# Nanobody edits at a tryptophan-rich site on a polyketide cyclase

A tryptophan on a helix of the target, a polyketide cyclase from an unclassified Streptomyces, meets all three CDR loops of the starting nanobody. Beside it lies a pocket lined with aromatic residues and methionines. All structures and binding changes here are computational predictions, not observations.

Target sequence: MTSTTGEAVVAVSRRIKAPTVDIFRILADPGQHPDFDGSGMLRGGISGVLVSGVGDVFVMRMHYEHYGDYEMNNHVVEYEPDRRIGWEPRPGRGHPDATASGAAWGHRWIFDLLSDGSGATVVTEIFGGSRMPEDKRAQVDSVCAWWQKQMASTLKRLAELCGAR

Starting nanobody: QVQLQESGGGLVQAGGSLRLSCTASGRSISTYDMGWFRQAPGKEREFVATVSRSGGSTDYADSVKGRFTISRDNAKNTVYLQMNSLKPEDTAVYYCAALKGRFRFFGPPEVYWGQGTQVTVSS

Predicted starting complex, target first:
């Protein structure tokens, strides 16, 4: 588990006993994101539509107790088949910040996949906060250990999902 | 916004115990993960303990496992840190934190801090 102080870049890794292609297929399918996300807030993406490249936007249906139901518009910013995928979330319909969403919050979610040569993959989940305003970056750094634990829970669920298939 | 006020700090000899309290106002804590962090002079603020909003999951820094216990009472809008077997290296200002859930789920984390309470452990 690693972080870069002052830049709000937080990473966690897990070795998953599945090939990169299987893991990437899950990550590129927004309909499967609720099955491995650790938050309990995801309600689903558009079923059957896979992410196919940089510039795609996938809408994730969300629930948060204070907001009710809302959407996140996730702009794909990295896409290397079977190796790396990443997106920049922006507030969407029903989110209290949606009218301010002309500017992104600045953070990105990135998954990096590295085959270990044995049929398993080292998956690194990255919260990329370096483009966020300084005060928001400082907040991430101040709670890094808590944030890493939440991120590690996602990787654990991803590993479980791969094992059930 | 949620506002947090810590109490229960003080001077204690090594091997002693203290119980910190953090009372929230302005918002219920039932919708936040809650945590304790600490900062010793000249050092960065470090994680001590968290408890999930439901109370079903806790986590601790390795340096305090087995000695500290975090708990929450949502009806009293209060979170606690029971600190036993205190050591001089536990000396720090202890901060209560409310961890806003939206940043855990495709948003960045957002944290609301208390004012801090001093804990001094003498040898």
């Amino acid at each position: 588990m690693t972080s870069t102080t002052g830049e709000a870049v937080v990473a966690v890794s897990r070795r998953i006993k599945a090939p990169t292609v299987d893991i990437f297929r899950i990550l590129a399918d927004p309909g499967q994101h609720p099955d491995f996300d650790g938050s309990g807030m995801l309600r689903g993406g558009i079923s059957g539509v896979l992410v196919s490249g940089v510039g795609d936007v996938f809408v994730m249906r969300m629930h948060y107790e204070h907001y009710g139901d809302y959407e996140m518009n996730n702009h794909v910013v990295e896409y290397e088949p079977d190796r790396r995928i990443g997106w920049e979330p922006r507030p969407g319909r029903g989110h209290p910040d949606a009218t301010a969403s002309g500017a992104a919050w600045g953070h990105r979610w990135i998954f990096d996949l590295l085959s270990d040569g044995s049929g398993a993959t080292v998956v690194t989940e990255i919260f990329g906060g370096s483009r966020m305003p300084e005060d928001k970056r400082a907040q991430v750094d101040s709670v890094c250990a808590w944030w890493q634990k939440q991120m590690a829970s996602t990787l654990k669920r991803l590993a479980e999902l791969c094992g059930a298939r | 916004q949620v506002q947090l006020q810590e109490s229960g700090g003080g001077l204690v000899q090594a091997g002693g115990s203290l119980r910190l309290s953090c009372t929230a106002s302005g918002r219920s804590i039932s919708t936040y993960d809650m945590g304790w962090f600490r900062q010793a002079p000249g050092k960065e603020r470090e994680f001590v303990a968290t408890v999930s909003r439901s109370g079903g999951s806790t986590d601790y820094a390795d340096s305090v496992k087995g000695r500290f216990t975090i708990s929450r009472d949502n009806a009293k809008n209060t979170v606690y840190l029971q600190m036993n077997s205190l050591k001089p290296e536990d000396t720090a200002v202890y901060y209560c934190a409310a961890l806003k859930g939206r940043f855990r789920f495709f948003g960045p984390p957002e944290v609301y801090w208390g004012q801090g309470t001093q804990v001094t452990v003498s040898s």

Numbering is sequential along each chain rather than by an antibody scheme. Every edit is to the binder, and each mutant is compared with its parent, the best design so far.

## p.Thr50Lys and p.Phe103Arg

This mutant ranks far worse and is dropped. In the parent, binder Thr50 in CDR2 lies against target Trp146, and binder Phe103 in CDR3 grazes target Trp147. Two long cations may suit this aromatic surface poorly, but the mutant has no reliable pose to confirm it.

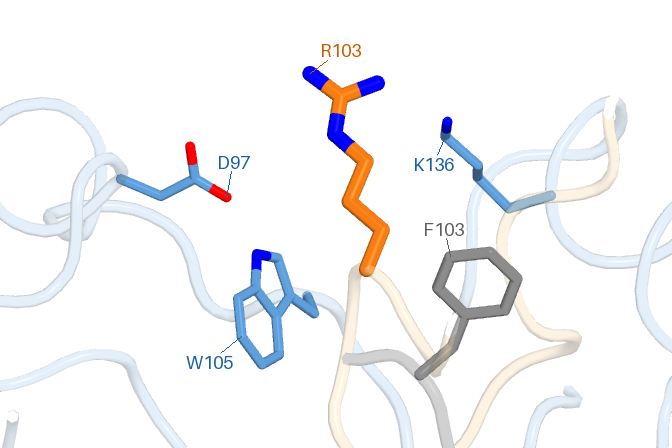
p.Phe103Arg laid onto the parent's pose, with the old side chain gray, the new one orange, and target Asp97, Trp105 and Lys136 blue. The close-ups each come from a single predicted structure, whose polar contacts are dashed; only those that persist from model to model count as bonds in the text.

## p.Arg53Gly and p.Val111His

The pair is predicted to be strongly deleterious. Glycine cannot keep binder Arg53's salt bridge to target Glu65, and histidine puts a polar ring where valine meets target Val143. The mutant cannot be placed confidently, and either edit could be responsible.

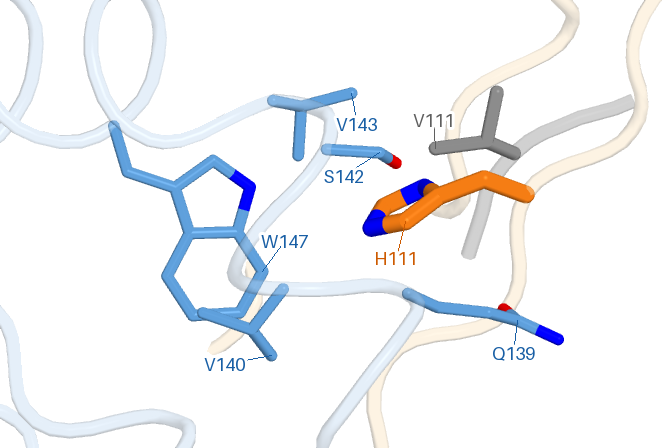
p.Val111His with target Gln139, Ser142 and Val143.

## p.Leu99Ile, p.Phe106Trp and p.Pro109Leu

These edits rank worse. All alter hydrophobic CDR3 contacts: Leu99 with target Trp146, Phe106 with the pocket around target Leu42 and Met62, and Pro109 with target Phe127, Val140 and Trp147. Shape may matter as much as hydrophobicity, though the new pose is too uncertain to tell.

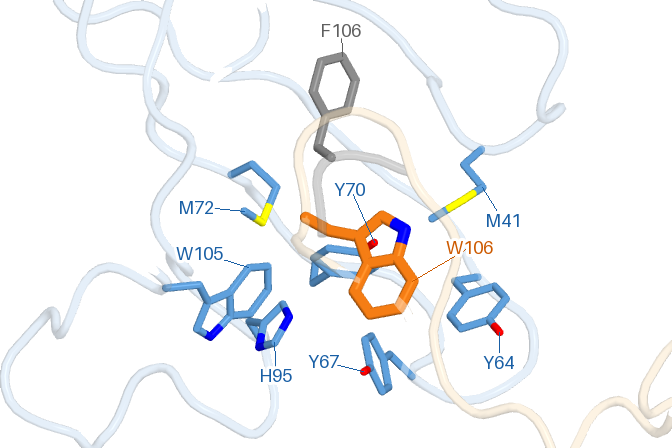
p.Phe106Trp with target Met41, Tyr64, Tyr70 and Met72.

## p.Gly101Asp, p.Phe103Asn and p.Phe106Tyr

This mutant ranks better and becomes the parent. Binder Tyr106 keeps phenylalanine's pocket contacts, adds a hydrogen bond to target His33, and reaches target Phe58, Met60, Asn74 and Trp87. Binder Asp101 meets target Trp146, Trp147 and Gln150, where glycine has no lasting contact, while binder Asn103 hydrogen-bonds to target Tyr70. This comparison alone cannot divide the credit.

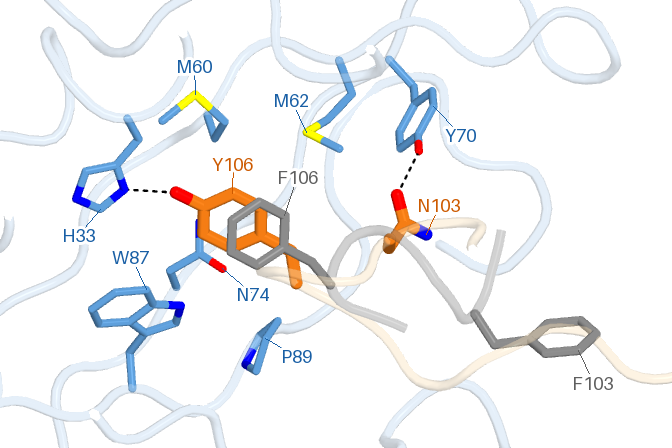
p.Phe106Tyr and p.Phe103Asn with target His33, Met60, Tyr70 and Trp87.

## p.Phe105Gly

Glycine is predicted to be beneficial and is kept. Binder Phe105 has extensive contacts, including target Phe36, Trp87 and Phe111, whereas glycine only brushes the site. Losing that packing does not explain a gain. The loop may settle more easily, since binder Tyr106 gains a backbone hydrogen bond to target Trp109 and binder Pro109 regains target Phe127.

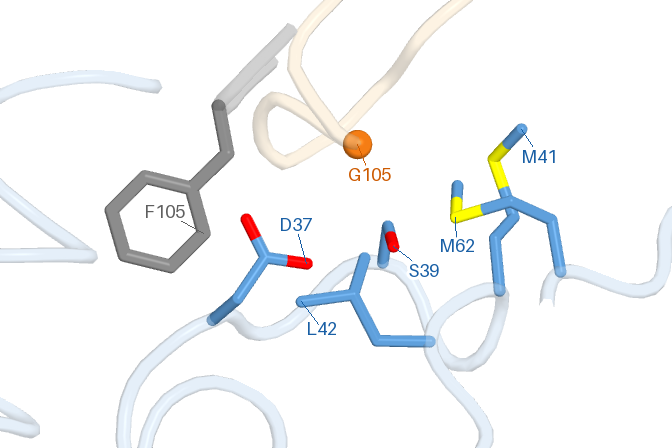
p.Phe105Gly, with the old binder laid onto the new pose, near target Asp37, Ser39 and Leu42.

## p.Val111Ala

The alanine mutant is expected to be a much weaker binder. Valine rests on target Gln139 and Val143, while alanine scarcely reaches Val143. Binder Asp33 also loses its hydrogen bond to target Trp146, suggesting that in this parent the smaller side chain disturbs seating along the helix.

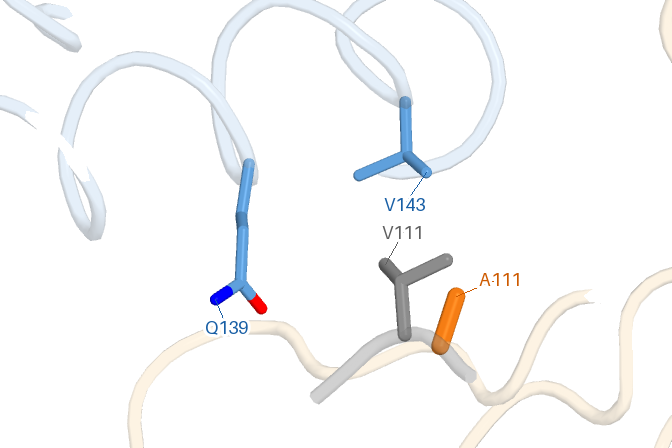
p.Val111Ala beside target Gln139 and Val143.

## p.Pro109Met

Methionine ranks far worse. It keeps target Val140, Val143 and Trp147 but loses target Phe127, and neighbouring binder Pro108 loses target Phe127 and Met132. Proline's ring probably holds a turn that a flexible side chain cannot.

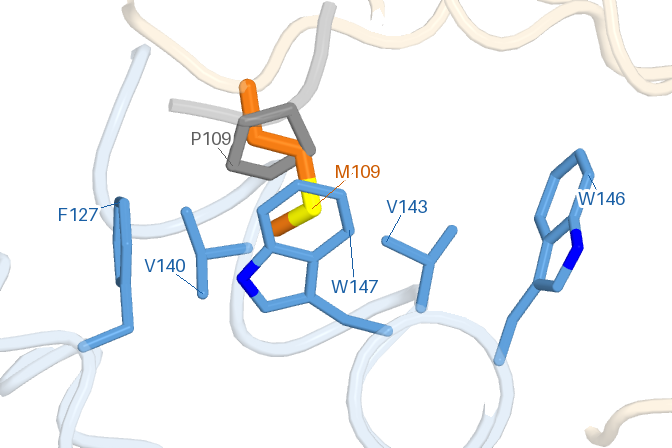
p.Pro109Met among target Phe127, Val140, Val143 and Trp147.

## p.Val111Gly

This edit is predicted to be strongly deleterious. It removes the side chain covering target Gln139 and Val143, and no dependable pose emerges. Lost packing and a looser backbone are plausible causes.

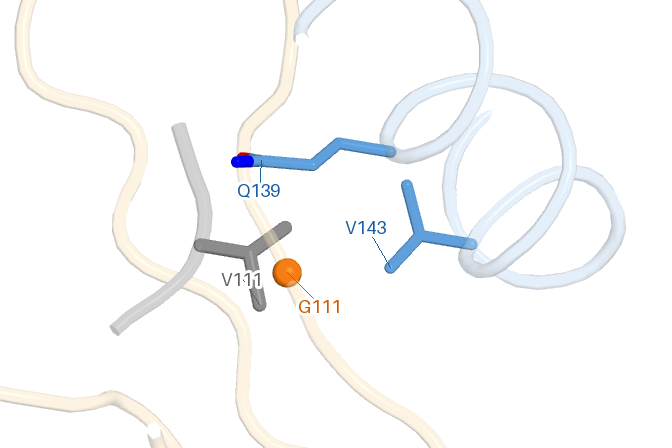
p.Val111Gly beside target Gln139 and Val143.

## p.Thr58Leu and p.Lys100Asp

A stronger binder is expected, and both edits carry forward. Binder Asp100 hydrogen-bonds to target Tyr64, which lysine merely lies against. Binder Leu58 has no steady partner, where threonine grazes target Lys149. The new hydrogen bond is the likelier explanation, but neither edit is tested alone.

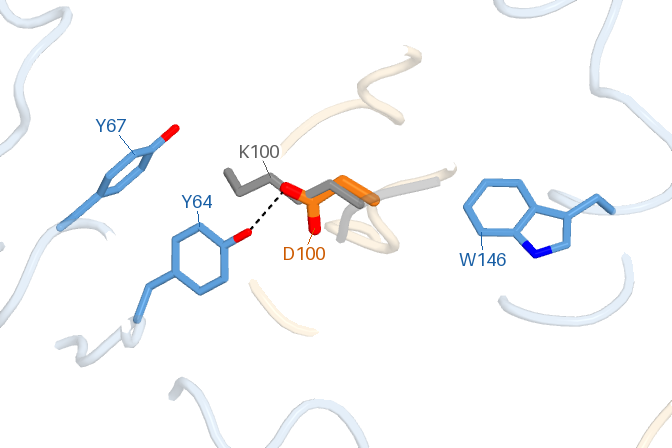
p.Lys100Asp with target Tyr64, Tyr67 and Trp146.

## p.Ser52Glu and p.Gly105Arg

Together these rank far worse. Binder Arg105 replaces glycine's faint contacts with a salt bridge to target Glu125 and packing against target Trp87, Trp109 and Phe111. Binder Glu52 just reaches target Gln150. Meanwhile, binder Asp33 and Ser57 lose hydrogen bonds to target Trp146 and Lys149, respectively, which may contribute to the cost.

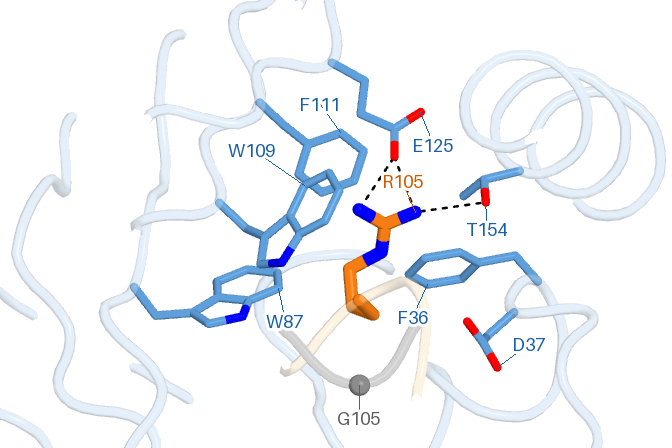
p.Gly105Arg, with the old binder laid onto the new pose, near target Trp87, Trp109 and Glu125.

## p.Gly105Arg

On its own, arginine ranks worse, despite new salt bridges to target Asp37 and Glu125. Binder Tyr106 loses its backbone hydrogen bond to target Trp109, which now pairs with binder positions 104 and 105. The Phe105 parent has the same arrangement, suggesting that bulk here shifts the loop unfavorably.

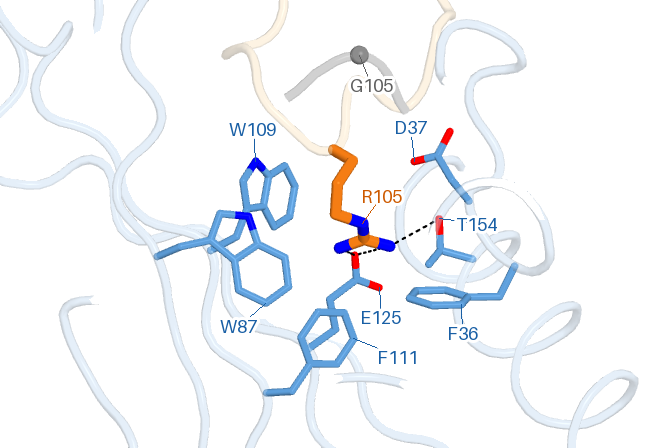
p.Gly105Arg, with the old binder laid onto the new pose, near target Asp37, Glu125 and Thr154.

## p.Tyr106Lys

Lysine is expected to give a weaker binder. Its chain still touches target Leu42, Met62 and Met72, but the hydrogen bond to target His33 and the remaining pocket packing disappear. A slender, charged side chain probably suits this largely nonpolar cavity poorly.

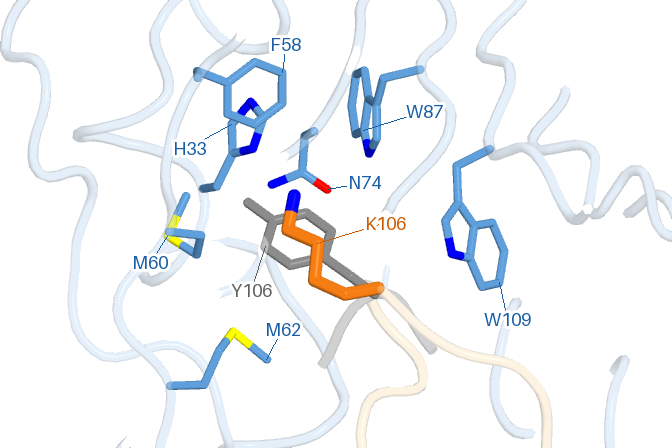
p.Tyr106Lys with target His33, Phe58, Met62 and Trp87.

## p.Leu99Tyr, p.Asp100Ile and p.Arg104Tyr

The combination is predicted to be strongly deleterious. Binder Tyr99 retains target Trp146, and binder Tyr104 lies closer than arginine to target Asp37, Ser39 and Met41. However, isoleucine gives up the hydrogen bond to target Tyr64, binder Asp101 leaves target Trp146 and Gln150, and binder Tyr106 loses its bond to target Trp109. No single edit can be blamed.

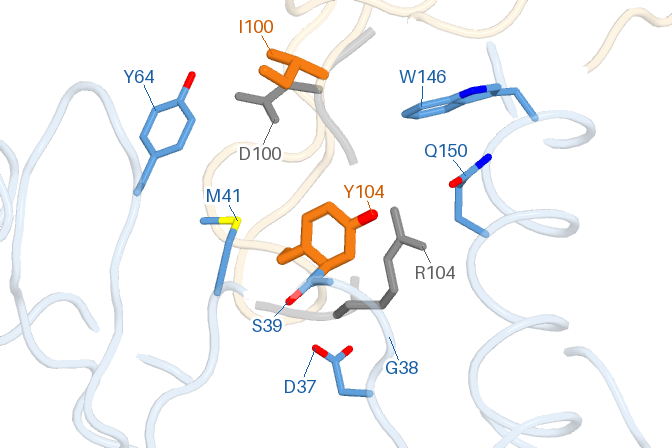
p.Arg104Tyr and p.Asp100Ile with target Asp37, Ser39, Met41 and Tyr64.

## p.Leu58Thr, p.Gly105Arg and p.Val111Ala

This mutant ranks worse. Binder position 58 stays off the target, and binder Ala111 keeps target Gln139 but loses Val143. Arginine again bridges to target Asp37 and Glu125 while the bond from binder Tyr106 to target Trp109 disappears, consistent with its behaviour alone.

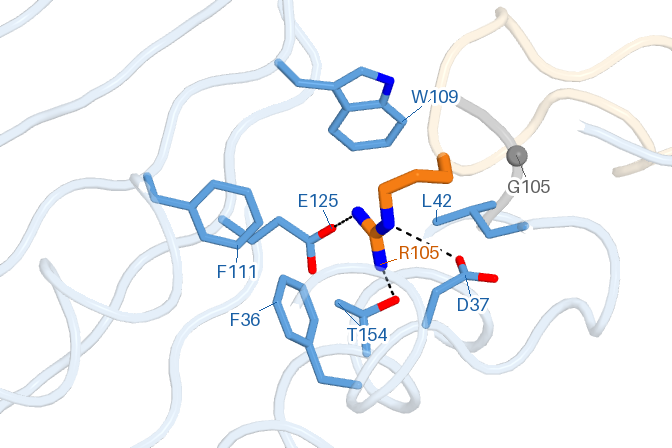
p.Gly105Arg with target Asp37, Trp109, Glu125 and Thr154.

## p.Thr31Asp, p.Arg102Tyr and p.Asn103Ser

The set is predicted to be neutral, so the parent stays. Binder Asp31 preserves threonine's hydrogen bond to target His66, although it brings a like charge near target Glu65. Binder positions 102 and 103 make little contact before or after, which may explain their tolerance.

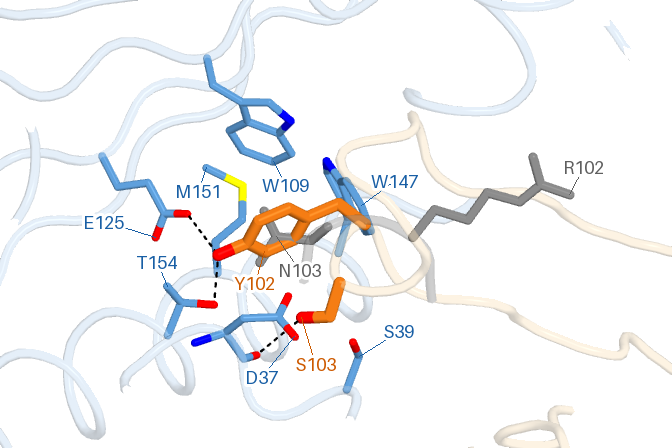
p.Arg102Tyr and p.Asn103Ser with target Asp37, Ser39 and Trp147.

## p.Leu58Thr and p.Val111Ala

This pair ranks about the same and is not adopted. Alanine again loses target Val143, but binder Pro109 picks it up, and binder Thr58 grazes target Lys149. Unlike in the single alanine mutant, binder Asp33 keeps its bond to target Trp146. The cost of shrinking valine thus seems to depend on the surrounding sequence.

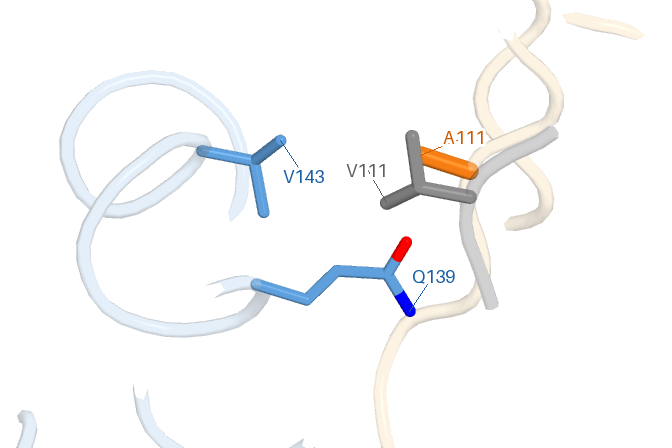
p.Val111Ala with target Gln139 and Val143.

## p.Arg27Gln and p.Asp33Glu

These CDR1 edits are predicted to be deleterious. Glutamine still touches target His66, and the longer glutamate keeps target Trp146 while adding a hydrogen bond to target Gln150. Binder Asp101 loses its own contact with that residue, but the contacts do not clearly explain the result.

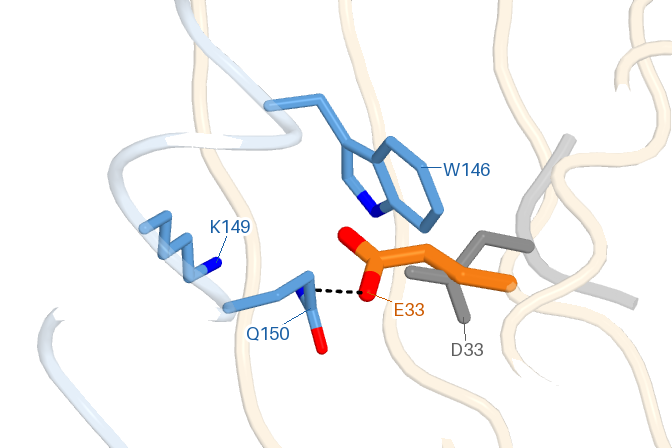
p.Asp33Glu with target Trp146, Lys149 and Gln150.

## p.Tyr106Phe

Restoring phenylalanine ranks worse. The backbone hydrogen bonds survive, but the ring only touches target His33 and trades contacts such as target Phe58, Met60 and Met62 for target Phe36 and Trp109. This isolates the hydroxyl, which probably helps position the ring through its hydrogen bond.

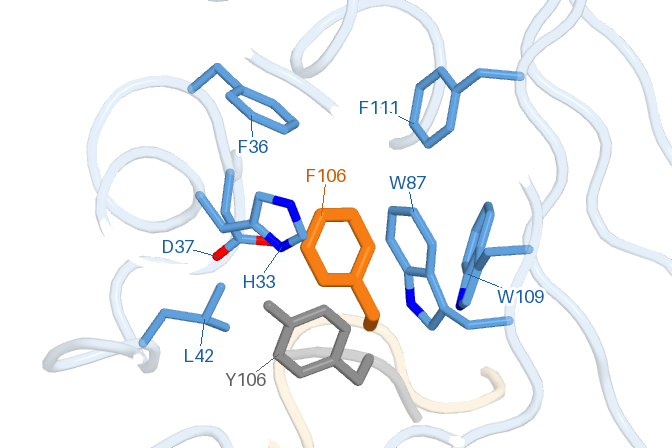
p.Tyr106Phe with target His33, Phe36, Trp87 and Trp109.

## The edits carried forward

The best design combines p.Thr58Leu, p.Lys100Asp, p.Gly101Asp, p.Phe103Asn, p.Phe105Gly and p.Phe106Tyr. It ranks far better than the start, and its interface is confidently predicted.

Final nanobody: QVQLQESGGGLVQAGGSLRLSCTASGRSISTYDMGWFRQAPGKEREFVATVSRSGGSLDYADSVKGRFTISRDNAKNTVYLQMNSLKPEDTAVYYCAALDDRNRGYGPPEVYWGQGTQVTVSS

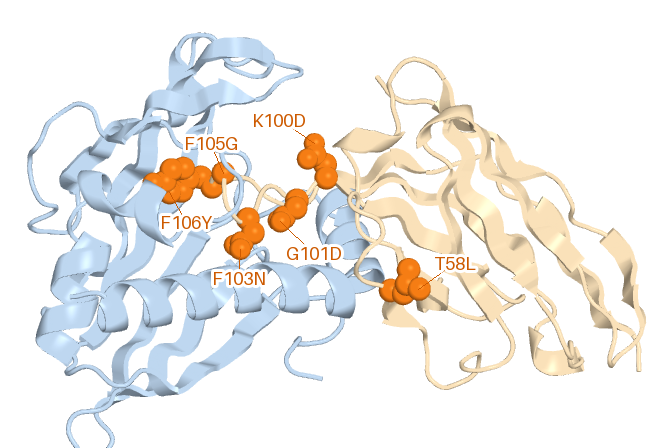
The final complex, with the target pale blue, the binder pale orange, and side chains that differ from the start as orange spheres.

## What this target wants from a binder

The predictions favor an interface carried by CDR3, with binder Tyr106 filling the pocket and hydrogen-bonding to target His33. They prefer glycine at binder position 105, proline at 109 against target Phe127, and valine at 111 against target Val143, although alanine there is tolerated in one combination.

Around this core, the favored design uses short polar side chains: binder Asp33 and Asp101 at target Trp146, and binder Asp100 at target Tyr64. Their support comes only from combined edits. Binder positions 58, 102 and 103 appear more permissive.

The predictions argue against bulk at binder position 105, even when it adds salt bridges, and against lysine or phenylalanine at 106, methionine at 109 and glycine at 111.